Researcher: A leucine on one of the target's helices lies where CDR1 and CDR2 of the starting nanobody meet. The target is a bacterial DNA binding HTH domain-containing protein.

Its sequence is: MEDTRLSLREIASRAAAQAERDAIRLALHATRGNKSAAARLLSTDYKTLHLKVKQYGIPTGQFREY

The nanobody, numbered sequentially rather than by an antibody scheme, starts as: QVQLVESGGGLVQAGGSLRLSCAASERFSGFPILGWFRQAPGKEREFVAAILWSTGVADYADSVKGRFTISRDNNKNTISLQMNSLKPEDTAVYYCAAFSFDEYDSSRRITDHWGQGTQVTVSS

Modeller: That leucine is target L41. All the structures and binding effects here come from computation, not measurement.

Researcher: Take I33->Y/F99->L/F101->Y. In CDR1, I33 rests on target L26, A27 and L41. In CDR3, F99 covers target H29 and A30, and F101 meets D22 and L26. Is this mutant preferred over the start?

Modeller: No, the start is predicted to bind far better. The mutant has no reliable pose. Tyrosine may be too bulky for the nonpolar spot under I33, though any of the replacements could be responsible.

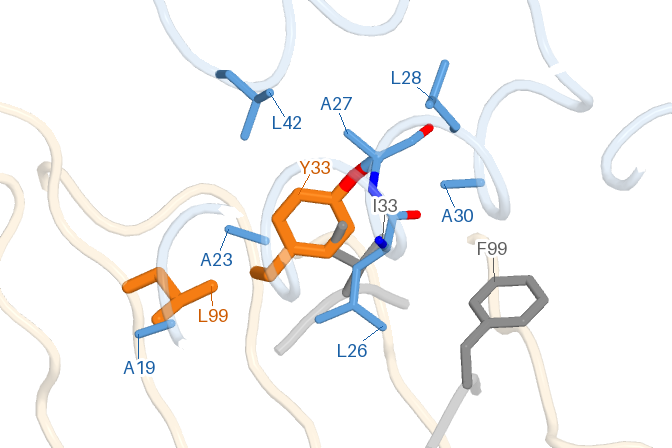
I33->Y and F99->L near target L26, A27 and A30, with old side chains gray, new ones orange and target residues blue. The close-ups each come from a single predicted structure, whose polar contacts are dashed; the description keeps to bonds found in a majority of the models.

Researcher: True or false: V57->A/D105->P/D112->E costs binding. V57 in CDR2 touches target L41. In CDR3, D105 has no steady partner and D112 hydrogen-bonds to target H29.

Modeller: True, much of the predicted binding is lost, and no clear pose emerges. Glutamate's extra carbon may misplace the hydrogen bond, or alanine may cover too little of the leucine.

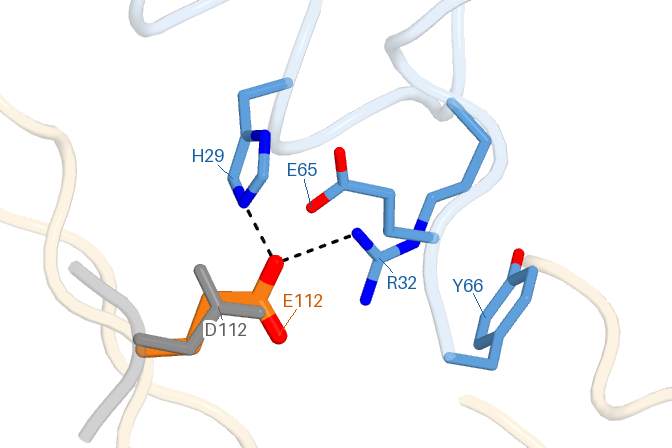
D112->E near target H29, R32 and Y66.

Researcher: Does A58->K/D59->E/I110->V help or hurt? In CDR2, A58 grazes target L41, while D59 sits on target A37 and forms a salt bridge with R40. I110 in CDR3 lies across target R25, L26 and H29.

Modeller: It hurts predicted binding, and the pose is uncertain. Lysine may be repelled by target R40, and valine offers less nonpolar surface than isoleucine.

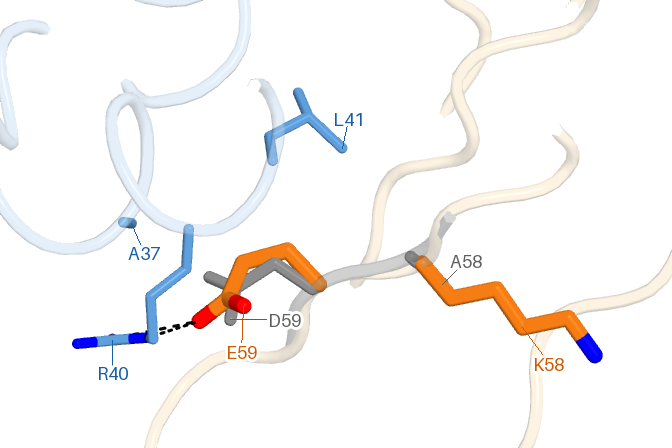
D59->E and A58->K near target A37, R40 and L41.

Researcher: In R108->Q/I110->Q, I110 changes along with CDR3's R108, which pairs with target D22 and makes a backbone hydrogen bond to R25. Is the mutant preferred?

Modeller: No, the incumbent, still the starting design, is expected to bind far better. There is no dependable pose, plausibly because a salt bridge and a hydrophobic contact go together.

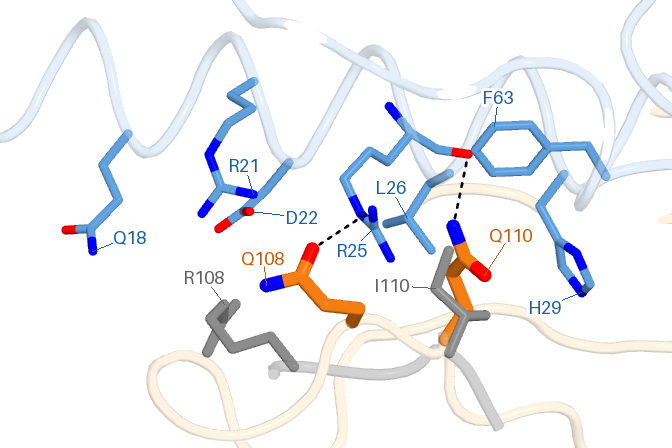
I110->Q and R108->Q near target D22, R25, L26 and H29.

Researcher: True or false: L52->F/R109->W/I110->S costs binding. L52 in CDR2 leans on target L41, R109 in CDR3 only brushes target R25, and I110 spans target R25, L26 and H29.

Modeller: True, the predicted loss is large, with no trustworthy pose. Serine probably cannot replace isoleucine's packing, but the new aromatic rings might also interfere.

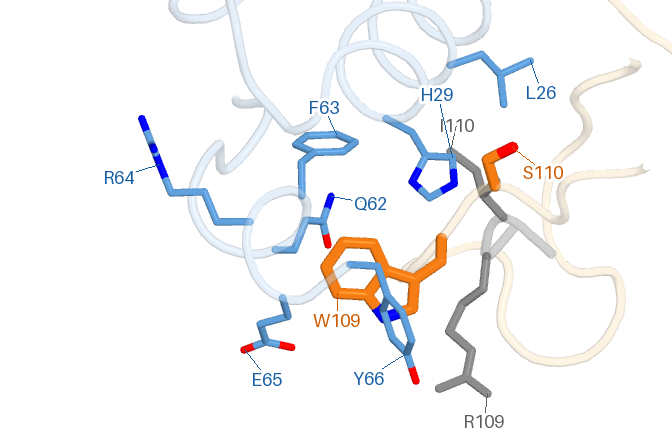
I110->S and R109->W near target L26, H29 and F63.

Researcher: Does F101->L/R108->H help or hurt? Both old residues contact target D22, with F101 also on L26.

Modeller: Neither, really, in the prediction, so the incumbent stays. L101 keeps target D22 but loses L26. H108 hydrogen-bonds to target Q18 and D22 and keeps the backbone bond to R25, which may compensate for the salt bridge.

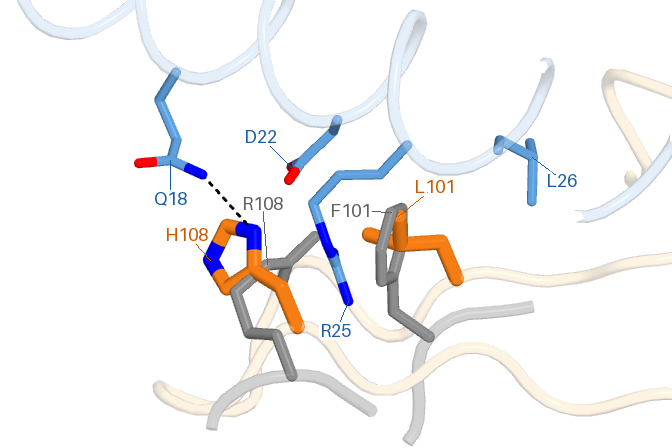
R108->H and F101->L near target Q18, D22, R25 and L26.

Researcher: Consider V57->N/A58->I/F101->L. V57 rests on target L41, A58 skims it, and F101 meets target D22 and L26. Is this one preferred?

Modeller: Yes, it is predicted to bind better and becomes the incumbent. N57 hydrogen-bonds to target S43 and the backbone of L41. I58 still only skims the leucine, and L101 keeps both of phenylalanine's partners. Framework R45 also gains a backbone hydrogen bond to target R32. Asparagine's new bonds are a plausible cause, though untested alone.

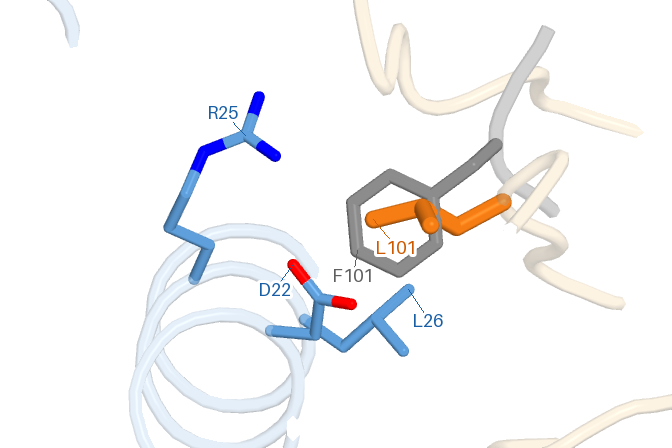
F101->L near target D22, R25 and L26.

Researcher: True or false: I33->Y/I51->V/R108->N costs binding. I33 now sits on target L26, A27 and A30, I51 in CDR2 grazes target L41, and R108 contacts target Q18, D22 and R25.

Modeller: True, predicted binding falls sharply and the pose is unresolved. Tyrosine at 33 again accompanies a large loss, suggesting crowding, although the salt bridge from R108 goes too.

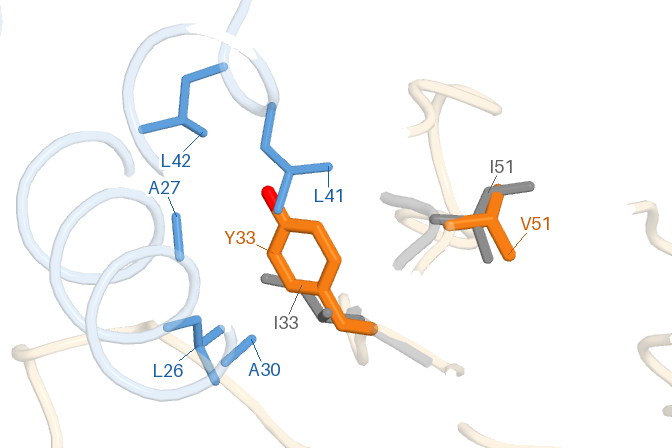
I33->Y and I51->V laid onto the earlier design's pose, near target L26, A27, A30 and L41.

Researcher: Does P32->A/I58->S/D105->P help or hurt? P32 in CDR1 touches target L26, I58 skims target L41, and D105 has no steady contact.

Modeller: Neither; predicted binding is about level, and the incumbent stays. A32 only brushes target L26, S58 still skims L41, and P105 finds no partner. These positions seem tolerant, which points to the replacements at 57 or 112 for the earlier loss involving P105.

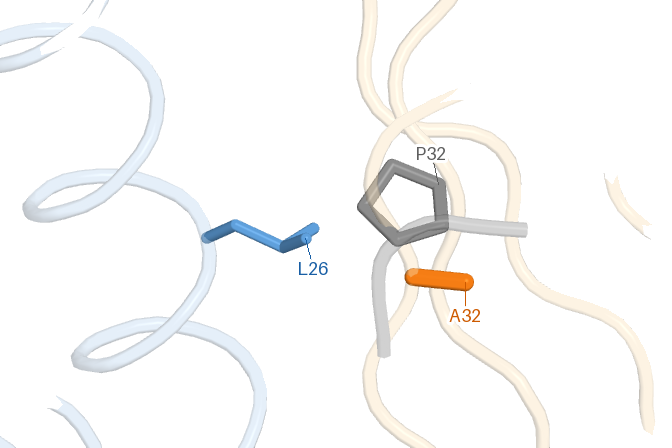
P32->A near target L26.

Researcher: In N57->M/L101->Y/I110->E, N57 hydrogen-bonds to target L41 and S43, L101 meets target D22 and L26, and I110 spans target R25, L26 and H29. Is the mutant preferred?

Modeller: No, the incumbent is computed to bind far better, and the mutant has no convincing pose. Methionine cannot reproduce asparagine's hydrogen bonds, and glutamate puts charge against target L26. Either could matter, as could the tyrosine.

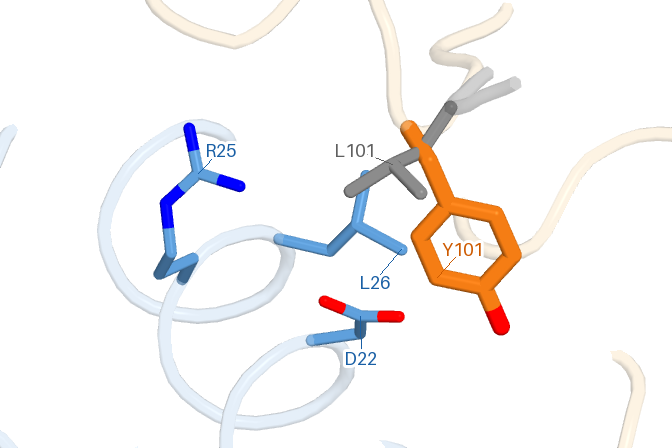
L101->Y laid onto the earlier design's pose, near target D22, R25 and L26.

Researcher: True or false: L52->G, which removes a side chain lying on target L41, costs binding.

Modeller: False; predicted binding is retained, and the incumbent stays. G52 hardly reaches the leucine, and N57 loses its bond to target S43. Apparently neither contact is essential.

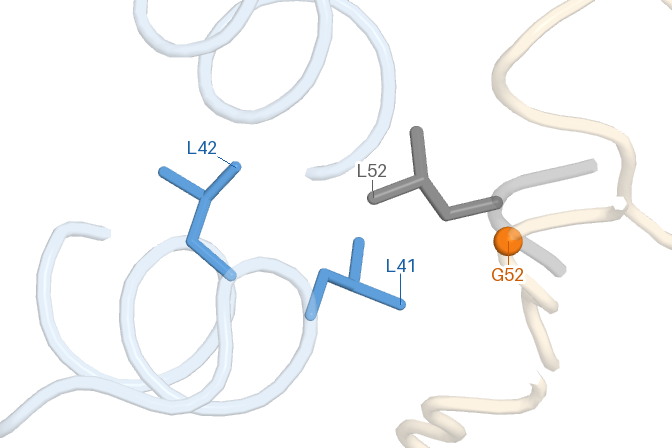
L52->G near target L41 and L42.

Researcher: Does A50->G/L52->D help or hurt? Both CDR2 residues rest on target L41.

Modeller: It hurts badly in the prediction, leaving no reliable pose. Since glycine at 52 is tolerated, losing that leucine alone is an unlikely cause. A charge beside target L41 and L42, or the missing methyl of A50, is more plausible.

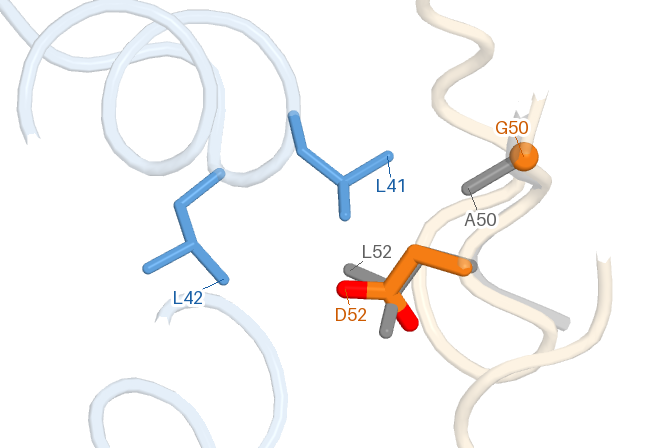
L52->D and A50->G laid onto the earlier design's pose, near target L41 and L42.

Researcher: Is L101->Q/R108->N preferred? L101 lies on target D22 and L26, and R108 contacts target Q18 and forms the salt bridge with D22.

Modeller: No, the incumbent is predicted to bind better. Q101 keeps the same partners. N108 hydrogen-bonds to target D22 and keeps the backbone bond to R25, but loses Q18, which both arginine and histidine reach. That shorter reach, or a polar amide against target L26, may explain the drop.

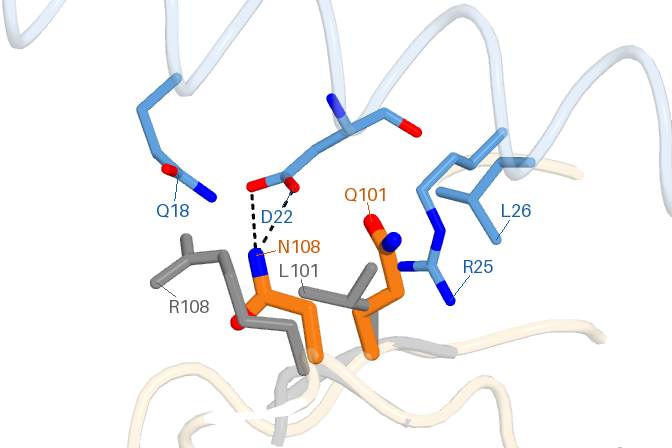
R108->N and L101->Q near target Q18, D22, R25 and L26.

Researcher: True or false: I58->L/F99->Y/L101->M costs binding. I58 skims target L41, F99 covers target H29 and A30, and L101 meets target D22 and L26.

Modeller: True, some predicted binding is lost. L58 grazes target R40 and L41, Y99 keeps phenylalanine's partners, and M101 adds target R25. The contacts don't explain the loss.

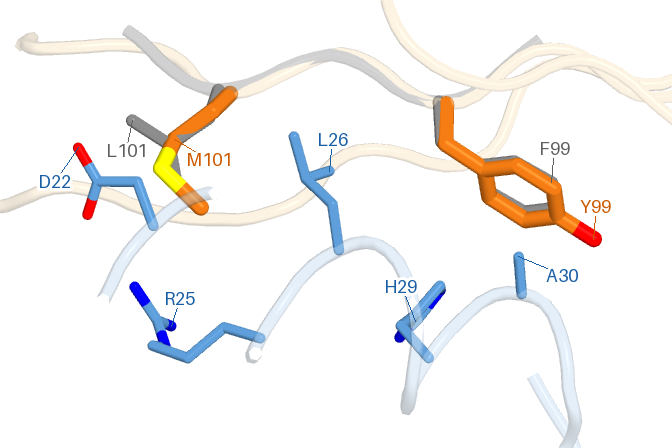
F99->Y and L101->M near target D22, R25, L26, H29 and A30.

Researcher: Does L52->S/F99->K help or hurt? L52 leans on target L41, and F99 on target H29 and A30.

Modeller: It hurts modelled binding. S52 scarcely reaches the leucine. K99 keeps the old partners and hydrogen-bonds to target Y66, but binder P32 loses target L26, I33 loses A27, and R45 loses its bond to R32. Since 52 tolerates glycine, I suspect lysine unsettles the packing, though serine isn't cleared.

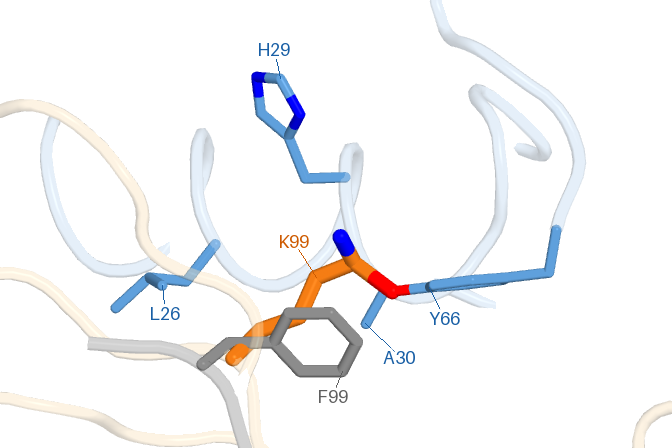
F99->K near target L26, H29, A30 and Y66.

Researcher: F31->G changes a CDR1 residue with no steady target contact. Is this mutant preferred?

Modeller: Yes, it is predicted to bind better and becomes the incumbent. G31 just brushes target L26, while P32 eases away from it. The contacts don't account for the gain; perhaps glycine lets the loop settle more comfortably.

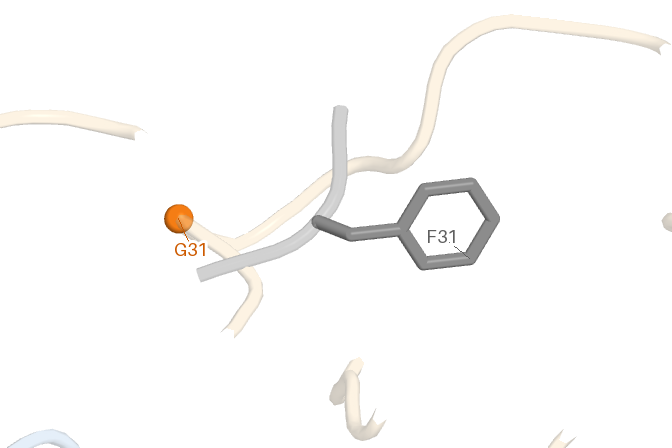
F31->G, with the old binder laid onto the new pose and no target residue close enough to draw.

Researcher: True or false: F28->L/P32->V/L52->Y costs binding. F28 in CDR1 has no steady partner, P32 grazes target L26, and L52 now only grazes target L41 and L42.

Modeller: False; it gains predicted binding and takes over as incumbent. L28 and V32 make no new contacts, while Y52 lies against target L26 and L42, and N57 loses its bond to S43. The ring probably covers more nonpolar surface, though it isn't tested alone. If so, the earlier loss involving F52 may stem from its companion replacements.

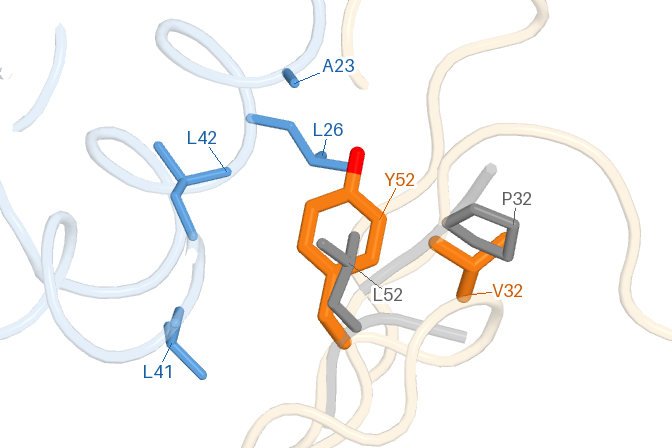
L52->Y and P32->V near target A23, L26, L41 and L42.

Researcher: Does D59->A/S106->P help or hurt? D59 sits on target A37 and L41 and forms the salt bridge with R40. S106 in CDR3 has no steady contact.

Modeller: It helps predicted binding, and both replacements are kept. A59 stays on target A37 and L41 without the salt bridge. Binder I33 regains target L41, and framework F37 and F47 meet target R32 and T31, though F37 leaves Y66 and Y52 leaves L26. Alanine may suit this nonpolar spot better than an acid, or P106, still without a partner, may stiffen the loop.

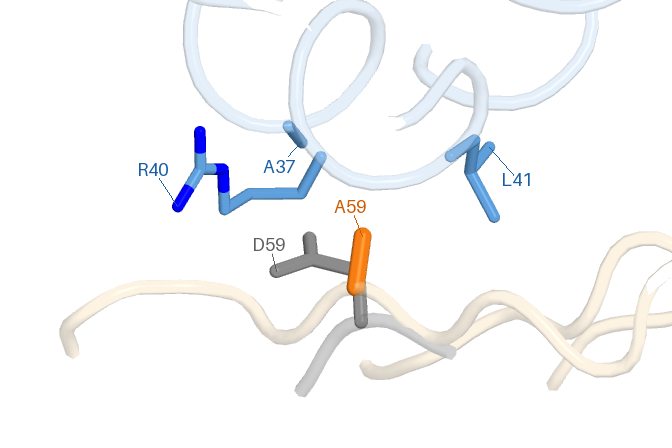
D59->A near target A37, R40 and L41.

Researcher: Which design is best overall, and what does this target want?

Modeller: That last mutant, which has a confident modelled interface and is predicted to bind far better than the start. It carries F28->L/F31->G/P32->V/L52->Y/V57->N/A58->I/D59->A/F101->L/S106->P.

Its sequence is: QVQLVESGGGLVQAGGSLRLSCAASERLSGGVILGWFRQAPGKEREFVAAIYWSTGNIAYADSVKGRFTISRDNNKNTISLQMNSLKPEDTAVYYCAAFSLDEYDPSRRITDHWGQGTQVTVSS

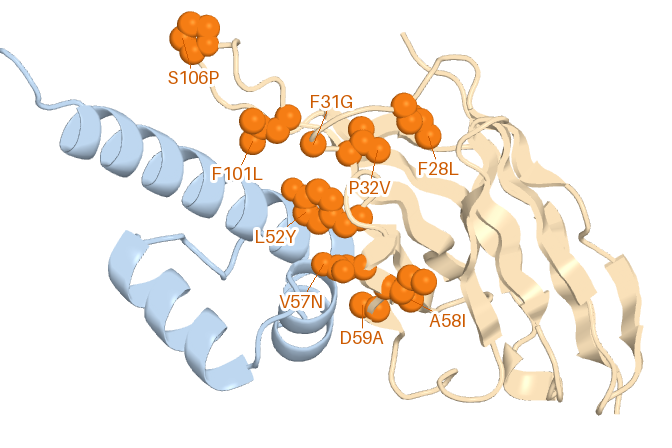
The final complex, with the target pale blue, the binder pale orange and side chains that differ from the start as orange spheres.

Modeller: The predictions favor nonpolar cover for target L26, A27, A30, A37, L41 and L42. That means isoleucine at binder 33, small alanines at 50 and 59, and room for tyrosine at 52, with N57 hydrogen-bonding to the target's backbone. Glycine is favored over phenylalanine at 31, and framework F37, R45 and F47 hold the edge at target T31 and R32.

In CDR3, they favor F99 and I110 against target H29, D112 hydrogen-bonding to it, leucine or phenylalanine at 101, and arginine or perhaps histidine at 108 to reach target Q18 and D22.

They argue against tyrosine at 33 or 101, an acid at 52, and replacing F99 or I110, though those changes always come with others. The salt bridge to target R40 appears dispensable, and an extra contact alone is no assurance of better predicted binding.